Q: The target is a DUF1697 domain-containing protein from Methanobacterium: MTTYISMVRGINVGSKRIKMADLRDIYTFLGFKPVKTYIQSGNVIFKSNIDDPDELGQRIAQKIFETYNYHVEIVIRTMEELKTVVQSCPFGNKEVEYLHVTFLSAIPGGDRVRSIDMENINGIKSTEEFKLLSKEIYLYLPEGYGRTKLNNNFFEKKLGLNATTRNWKTVNKLLEIAESL

The starting design is a 65-residue minibinder: NEEEFEAELSPERRKLFADLRRQLRAIRRREPSPEAAARIAADFLMNFDLTDREYAVLQRFFERR

Folding the sequences together gives this model.
Amino acid sequence: MTTYISMVRGINVGSKRIKMADLRDIYTFLGFKPVKTYIQSGNVIFKSNIDDPDELGQRIAQKIFETYNYHVEIVIRTMEELKTVVQSCPFGNKEVEYLHVTFLSAIPGGDRVRSIDMENINGIKSTEEFKLLSKEIYLYLPEGYGRTKLNNNFFEKKLGLNATTRNWKTVNKLLEIAESL
Amino acid sequence: NEEEFEAELSPERRKLFADLRRQLRAIRRREPSPEAAARIAADFLMNFDLTDREYAVLQRFFERR
């Protein structure tokens, strides 16, 4: 039985409302238990015997669609993958309040990665840094996430993948919850 | 009651809230549909250490204007 973290995108702002208790009930109905949510932003930690993250994402999204008529995108990691994300952070000497992690739905193609490296040189604030490692982009944003061009839409356009971002405090809290589940 | 809630915040937290409200307004204005705007706003808010109360206030702010 594997512990997973799912990041359900685009809920609880605007018309796509799901109470956290009802979201947990969806996962329980699918046999994904125990289950825990963290804050109202679609972070769901759960256990499953299914070893295919794509199947897990499809089942969750389909159940949400059947229940609410909402189309949502879901990014999934195992607890071990998230542990590796925390351990691999290249910004160990930076203030953690300025760190974010963008999670990608897949490993991006080599041409797409080169496109990002070229953009890193041009048009980005000199104080900002990012590093793509496997399926994650680590961000150092000393002027804050609210003012950055390095957002989900920027990376989705460049990489052709789904992207969702969490601050460093949330990444570590999700791992903590997963480890104690 | 949002004004009362914000008066309870530290000066630092009030500045953050003002910035977040400004960014949420900008998302609403530039996105072509309410659904696209809401998706981007939800993604945006996930990057701040918001309490449940803070999140609910910003959520209501976004939905009204």
């Amino acid at each position: 039985m594997t512990t997973y973290i799912s990041m359900v995108r685009g809920i609880n702002v605007g018309s796509k409302r799901i109470k956290m208790a009802d979201l947990r009930d969806i996962y329980t109905f699918l046999g994904f238990k125990p289950v825990k949510t963290y804050i109202q932003s679609g972070n769901v930690i759960f256990k499953s015997n299914i070893d295919d993250p794509d199947e897990l994402g499809q089942r969750i999204a389909q159940k949400i669609f059947e229940t609410y008529n909402y189309h949502v995108e879901i990014v999934i990691r195992t607890m071990e993958e998230l542990k590796t994300v925390v351990q691999s952070c290249p910004f160990g000497n930076k203030e953690v309040e300025y760190l974010h992690v963008t999670f990608l739905s897949a490993i991006p193609g080599g041409d797409r990665v080169r496109s990002i490296d070229m953009e890193n040189i041009n048009g980005i604030k000199s104080t900002e840094e990012f590093k793509l490692l496997s399926k994650e982009i680590y961000l150092y944003l000393p002027e804050g996430y609210g003012r950055t061009k390095l957002n989900n839409n920027f990376f989705e356009k460049k990489l052709g993948l789904n992207a969702t971002t969490r601050n460093w405090k949330t990444v570590n809290k999700l791992l903590e919850i997963a480890e104690s589940l | 009651n949002e004004e009362e809630f914000e008066a309870e915040l530290s000066p630092e937290r009030r500045k953050l809230f003002a910035d977040l409200r400004r960014q949420l307004r900008a998302i609403r204005r530039r996105e072509p549909s309410p659904e696209a705007a809401a998706r981007i706003a939800a993604d945006f808010l996930m990057n701040f250490d918001l309490t449940d109360r803070e999140y609910a206030v910003l959520q209501r702010f976004f939905e009204r204007r």

Where do they meet?

A: Binder helix 3 lies across target loop residues G10 and V13 and strand residues T165 to N167. Helix 2 reaches target G146, and helix 4 faces the target loop from N12 to R17. All structures and outcomes here come from a prediction model and may not reflect real binding.

Q: Do the binder changes L45A+D52E, in helices 3 and 4, raise, lower or preserve binding?

A: They are predicted to preserve it. Position 45 only grazes target V13 either way. The longer E52 rests against target Q40, but gains and losses elsewhere seem to cancel. The starting design remains the baseline, the best so far.

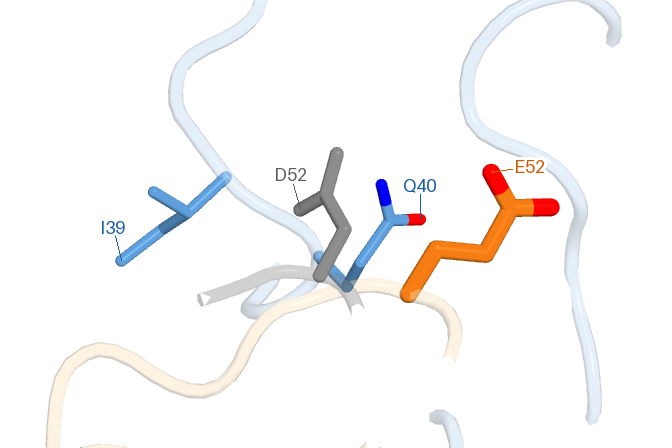
D52E beside target I39 and Q40, with the old side chain gray, the new one orange and target residues blue. In every panel, a dashed line is a polar contact in that particular model; only those that persist from model to model count as bonds in the text.

Q: Is D43W, in helix 3, a poorer binder than the baseline?

A: Yes, it is predicted to be poorer. The aspartate forms a salt bridge with target R9 and a hydrogen bond to N152. Tryptophan leaves the binder without a reliable placement, probably because this polar spot suits a small acid.

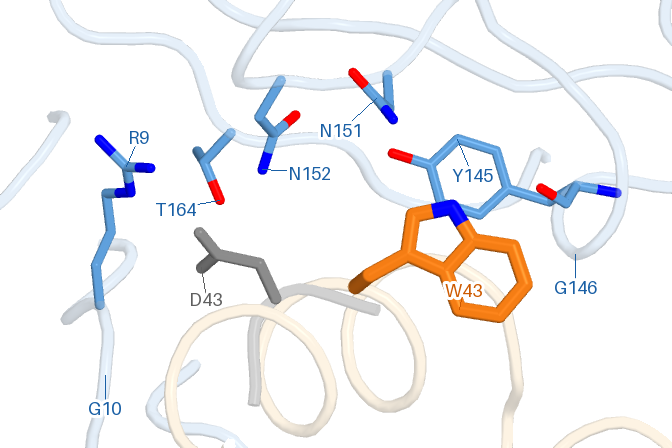
D43W laid onto the earlier pose, near target R9, N152 and T164.

Q: Is complex formation favored or disfavored by R22H, in helix 2?

A: Neither, in the model. Both arginine and histidine lack a lasting target contact, and the baseline stands.

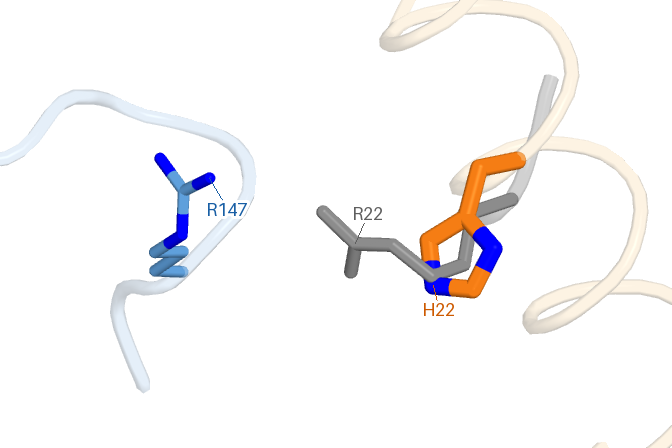
R22H with target R147.

Q: Should A41K, in helix 3, bind worse than the baseline?

A: Yes, it is expected to bind worse. Alanine just brushes target V13, and with lysine the model finds no convincing arrangement. A long, charged side chain may fit poorly beside that nonpolar residue.

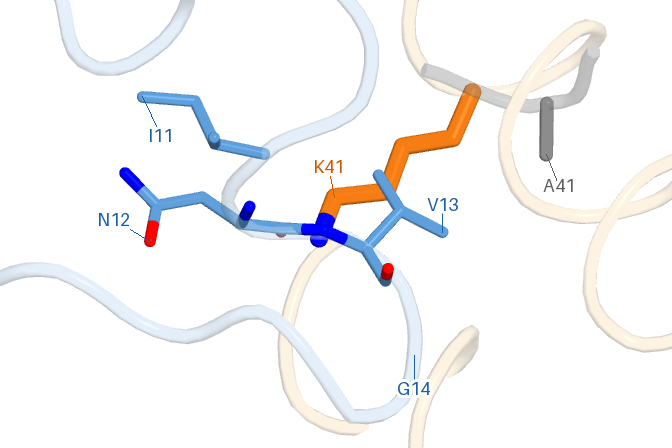
A41K laid onto the earlier pose, beside target I11 to G14.

Q: What does M46G, in helix 3, do to binding?

A: It raises predicted binding greatly and becomes the baseline. Methionine presses against target S41 and R166, whereas glycine hardly touches anything. Binder D43 now pairs with target R166 instead of R9, N47 reaches target T170, and helix 2 gains contacts with target G146 and R147. Removing bulk probably lets the binder seat better.

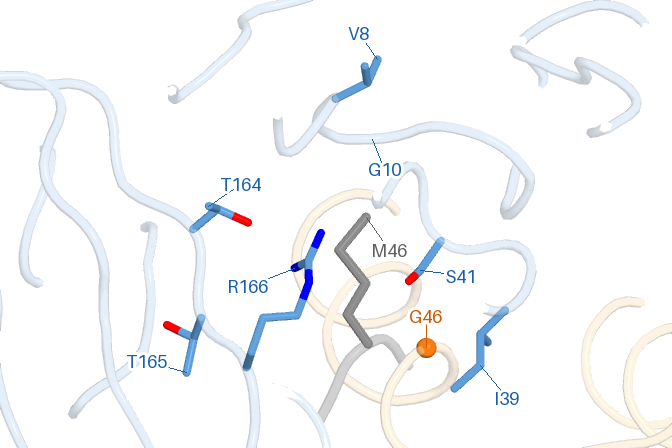
M46G near target I39, S41 and R166.

Q: Is I40L, also in helix 3, a poorer binder?

A: Yes, far poorer by prediction. Isoleucine nestles against target Y145 and N151 to N153, while leucine keeps only N151 and N152. Binder E31 and A36 also lose hydrogen bonds to that patch. The position of the side chain's branch seems to matter.

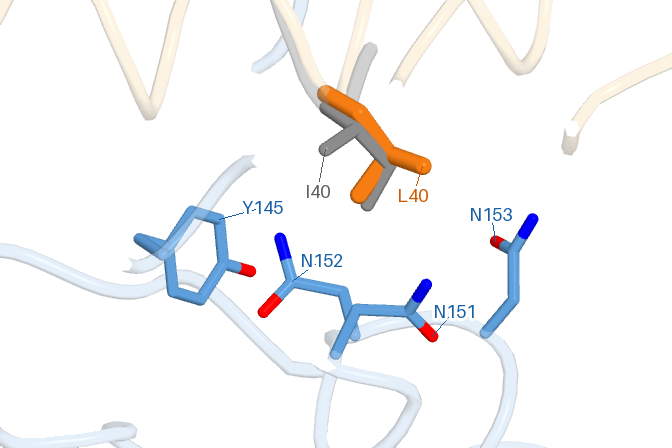
I40L with target Y145 and N151 to N153.

Q: Does R30G+A41V, in helices 2 and 3, favor the complex?

A: The model strongly disfavors it. R30 hydrogen-bonds to the backbone of target R147 and lies along T148 and K149. Glycine gives all that up, while V41 leans more firmly on target V13. Losing arginine is a plausible cause, but neither change is tested alone.

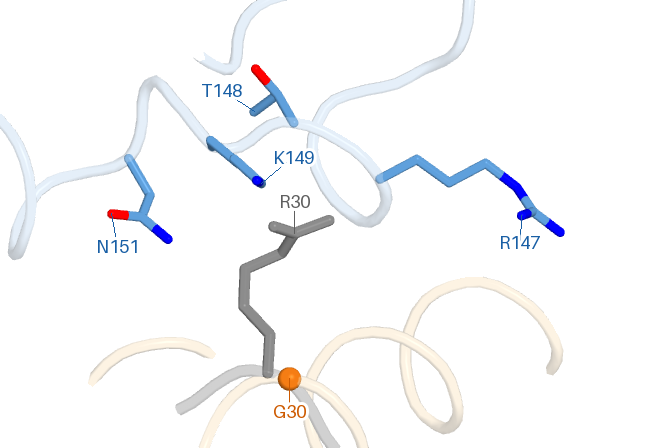
R30G beside target R147 to K149 and N151.

Q: Would Q23F+E35D, in helices 2 and 3, bind worse?

A: Yes, it is expected to bind much worse. Q23 hydrogen-bonds to the backbone of target Y145 and G146, which phenylalanine's ring cannot do, and the binder shifts. Position 35 is marginal with either acid, so suspicion falls on Q23F, without proof.

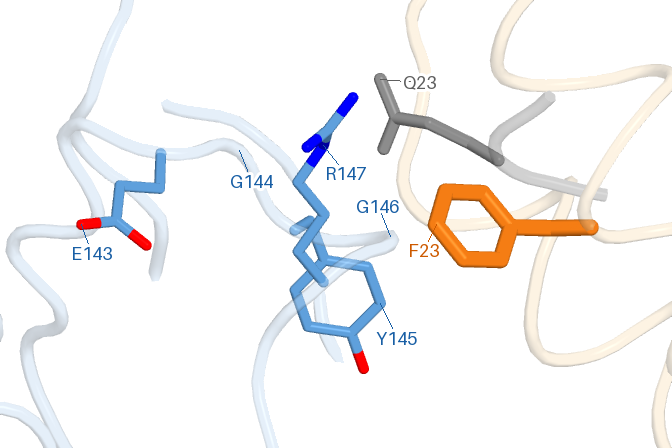
Q23F against target E143 to R147.

Q: Does N47H, in helix 3, raise, lower or preserve binding?

A: It sharply lowers predicted binding. Asparagine hydrogen-bonds to target T170 and the backbone of N167. With histidine the docking becomes uncertain, suggesting that a ring cannot replace the compact amide.

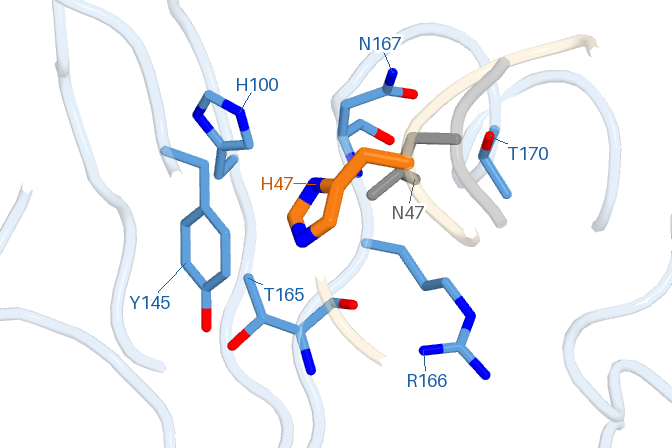
N47H near target T165 to N167 and T170.

Q: Is D19V, in helix 2, a poorer binder?

A: Yes, the model ranks it lower. Valine cannot keep the aspartate's salt bridge with target R147, and binder Q23 and R30 lose contacts with that arginine too. The charge pair may anchor helix 2.

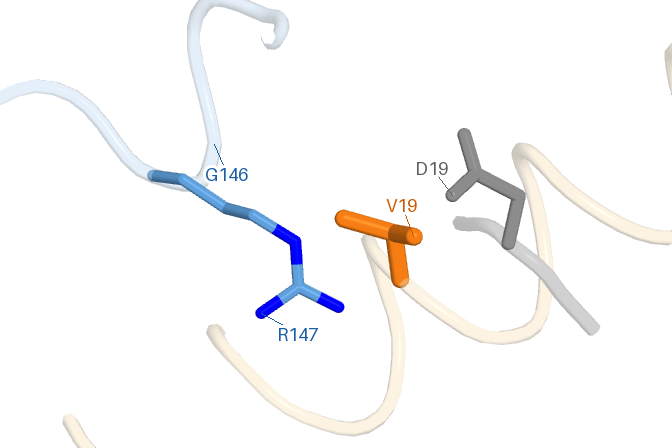
D19V with target G146 and R147.

Q: Is the complex favored by D43Q+G46L, both in helix 3?

A: It is heavily disfavored in the prediction, with no dependable placement. Glutamine lacks the charge that pairs D43 with target R166, and leucine restores bulk where glycine helps. Either could be responsible.

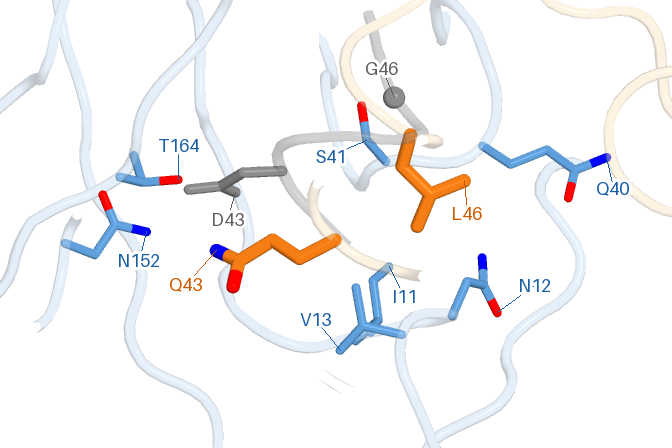
D43Q+G46L near target Q40, S41, N152 and T164.

Q: Should R39Y, in helix 3, bind worse?

A: No, it is predicted to bind better, and it joins the baseline. Arginine hydrogen-bonds to target N153 but sits near the like-charged R9. Tyrosine lies against target R9 and G10 and hydrogen-bonds to R9, probably replacing repulsion with useful contact.

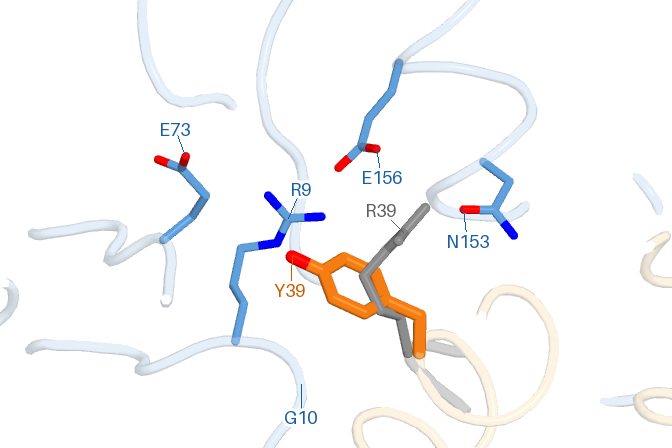
R39Y with target R9, G10 and N153.

Q: With Y39 in place, what does I40L do to binding?

A: It lowers predicted binding. Leucine keeps target N153 this time, but again loses Y145, and the hydrogen bonds from binder E31 and A36 again disappear. Isoleucine's shape appears to suit both backgrounds.

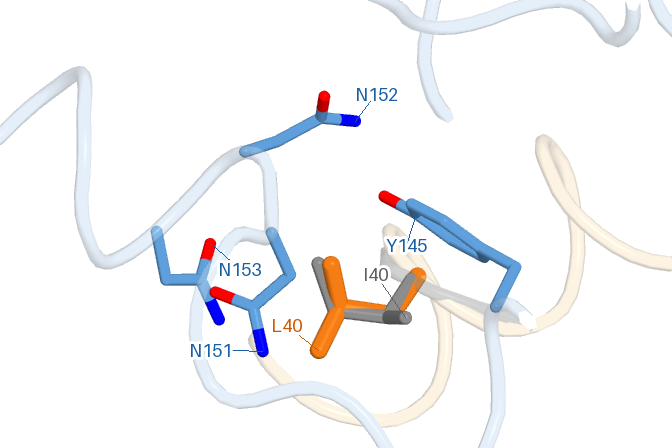
I40L beside target Y145 and N151 to N153.

Q: Is Q59M+F61I, in helix 4, a poorer binder?

A: No, it is a better one in the model, and becomes the baseline. Position 59 trades hydrogen bonds with target R17 and the N12 backbone for nonpolar contact with V13. Position 61 has no persistent target contact either way. Methionine may explain the gain, but the changes are not separated.

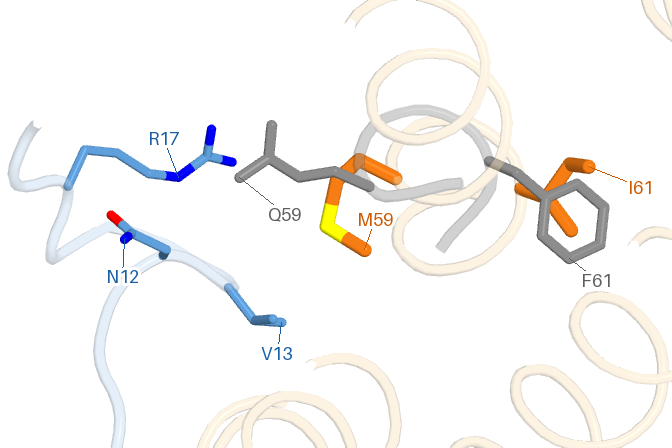
Q59M+F61I with target N12, V13 and R17.

Q: Does D19K, in helix 2, favor or disfavor the complex?

A: It is predicted to disfavor it strongly. The salt bridge with target R147 goes, the binder moves, and its Q23 loses its hydrogen bonds to the target backbone. Valine's result suggests the acid matters, and lysine may add repulsion.

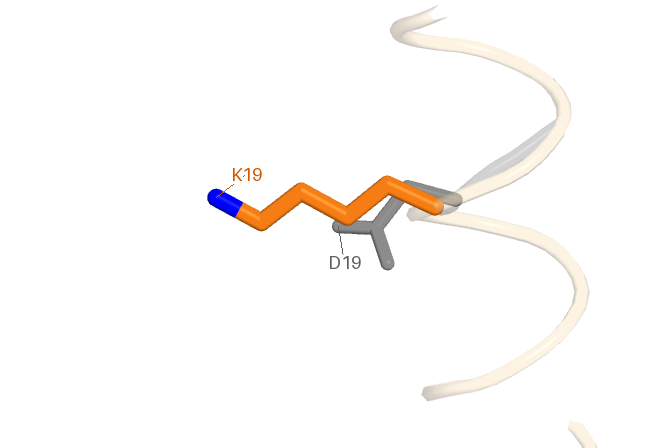
D19K with the old binder laid onto the new pose and no target residue close enough to draw.

Q: Would Q23S+Y55I, in helices 2 and 4, bind worse?

A: Yes, worse binding is expected. Serine seems too short for glutamine's hydrogen bonds to the target backbone, and isoleucine lacks tyrosine's bond to the backbone of target N12. Binder D19 also loses its salt bridge. The cost cannot be assigned to either change.

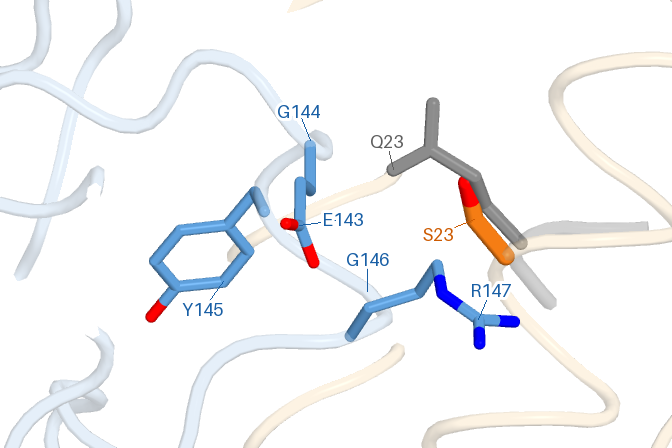
Q23S near target E143 to R147.

Q: Does F62Y, in helix 4, raise, lower or preserve binding?

A: It lowers it, according to the model. Both rings rest on target V13, so the contacts do not explain the drop.

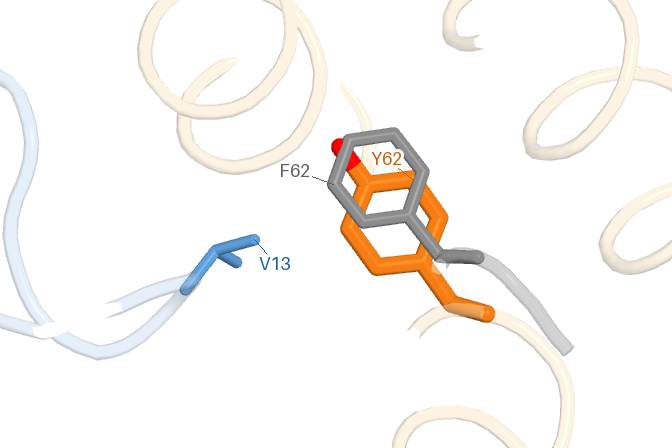
F62Y with target V13.

Q: Which design is best overall?

A: The one carrying R39Y+M46G+Q59M+F61I, predicted to bind far better than the start, with a confidently modelled interface: NEEEFEAELSPERRKLFADLRRQLRAIRRREPSPEAAAYIAADFLGNFDLTDREYAVLMRIFERR

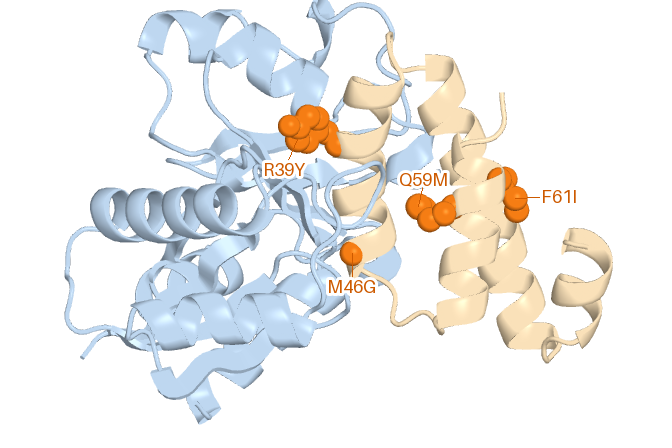
The final complex, with the target pale blue, the binder pale orange and side chains that differ from the start as orange spheres.

Q: What does this target want from a binder?

A: In helix 3, the predictions favor glycine at 46, flanked by a small acid at 43 for target R166 and a compact amide at 47 for target N167 and T170. They favor isoleucine at 40 against target Y145, and tyrosine at 39 near target R9 and G10.

In helix 2, they favor an acid at 19 for target R147. Q23 and R30, which bond to the target backbone, look worth keeping, although they are only changed in pairs. In helix 4, they favor F62 and probably M59 against target V13, with Y55 possibly helping at target N12.

They argue against bulk at 46, tryptophan at 43, histidine at 47, leucine at 40, tyrosine at 62, and positive charge at 19, 39 or 41.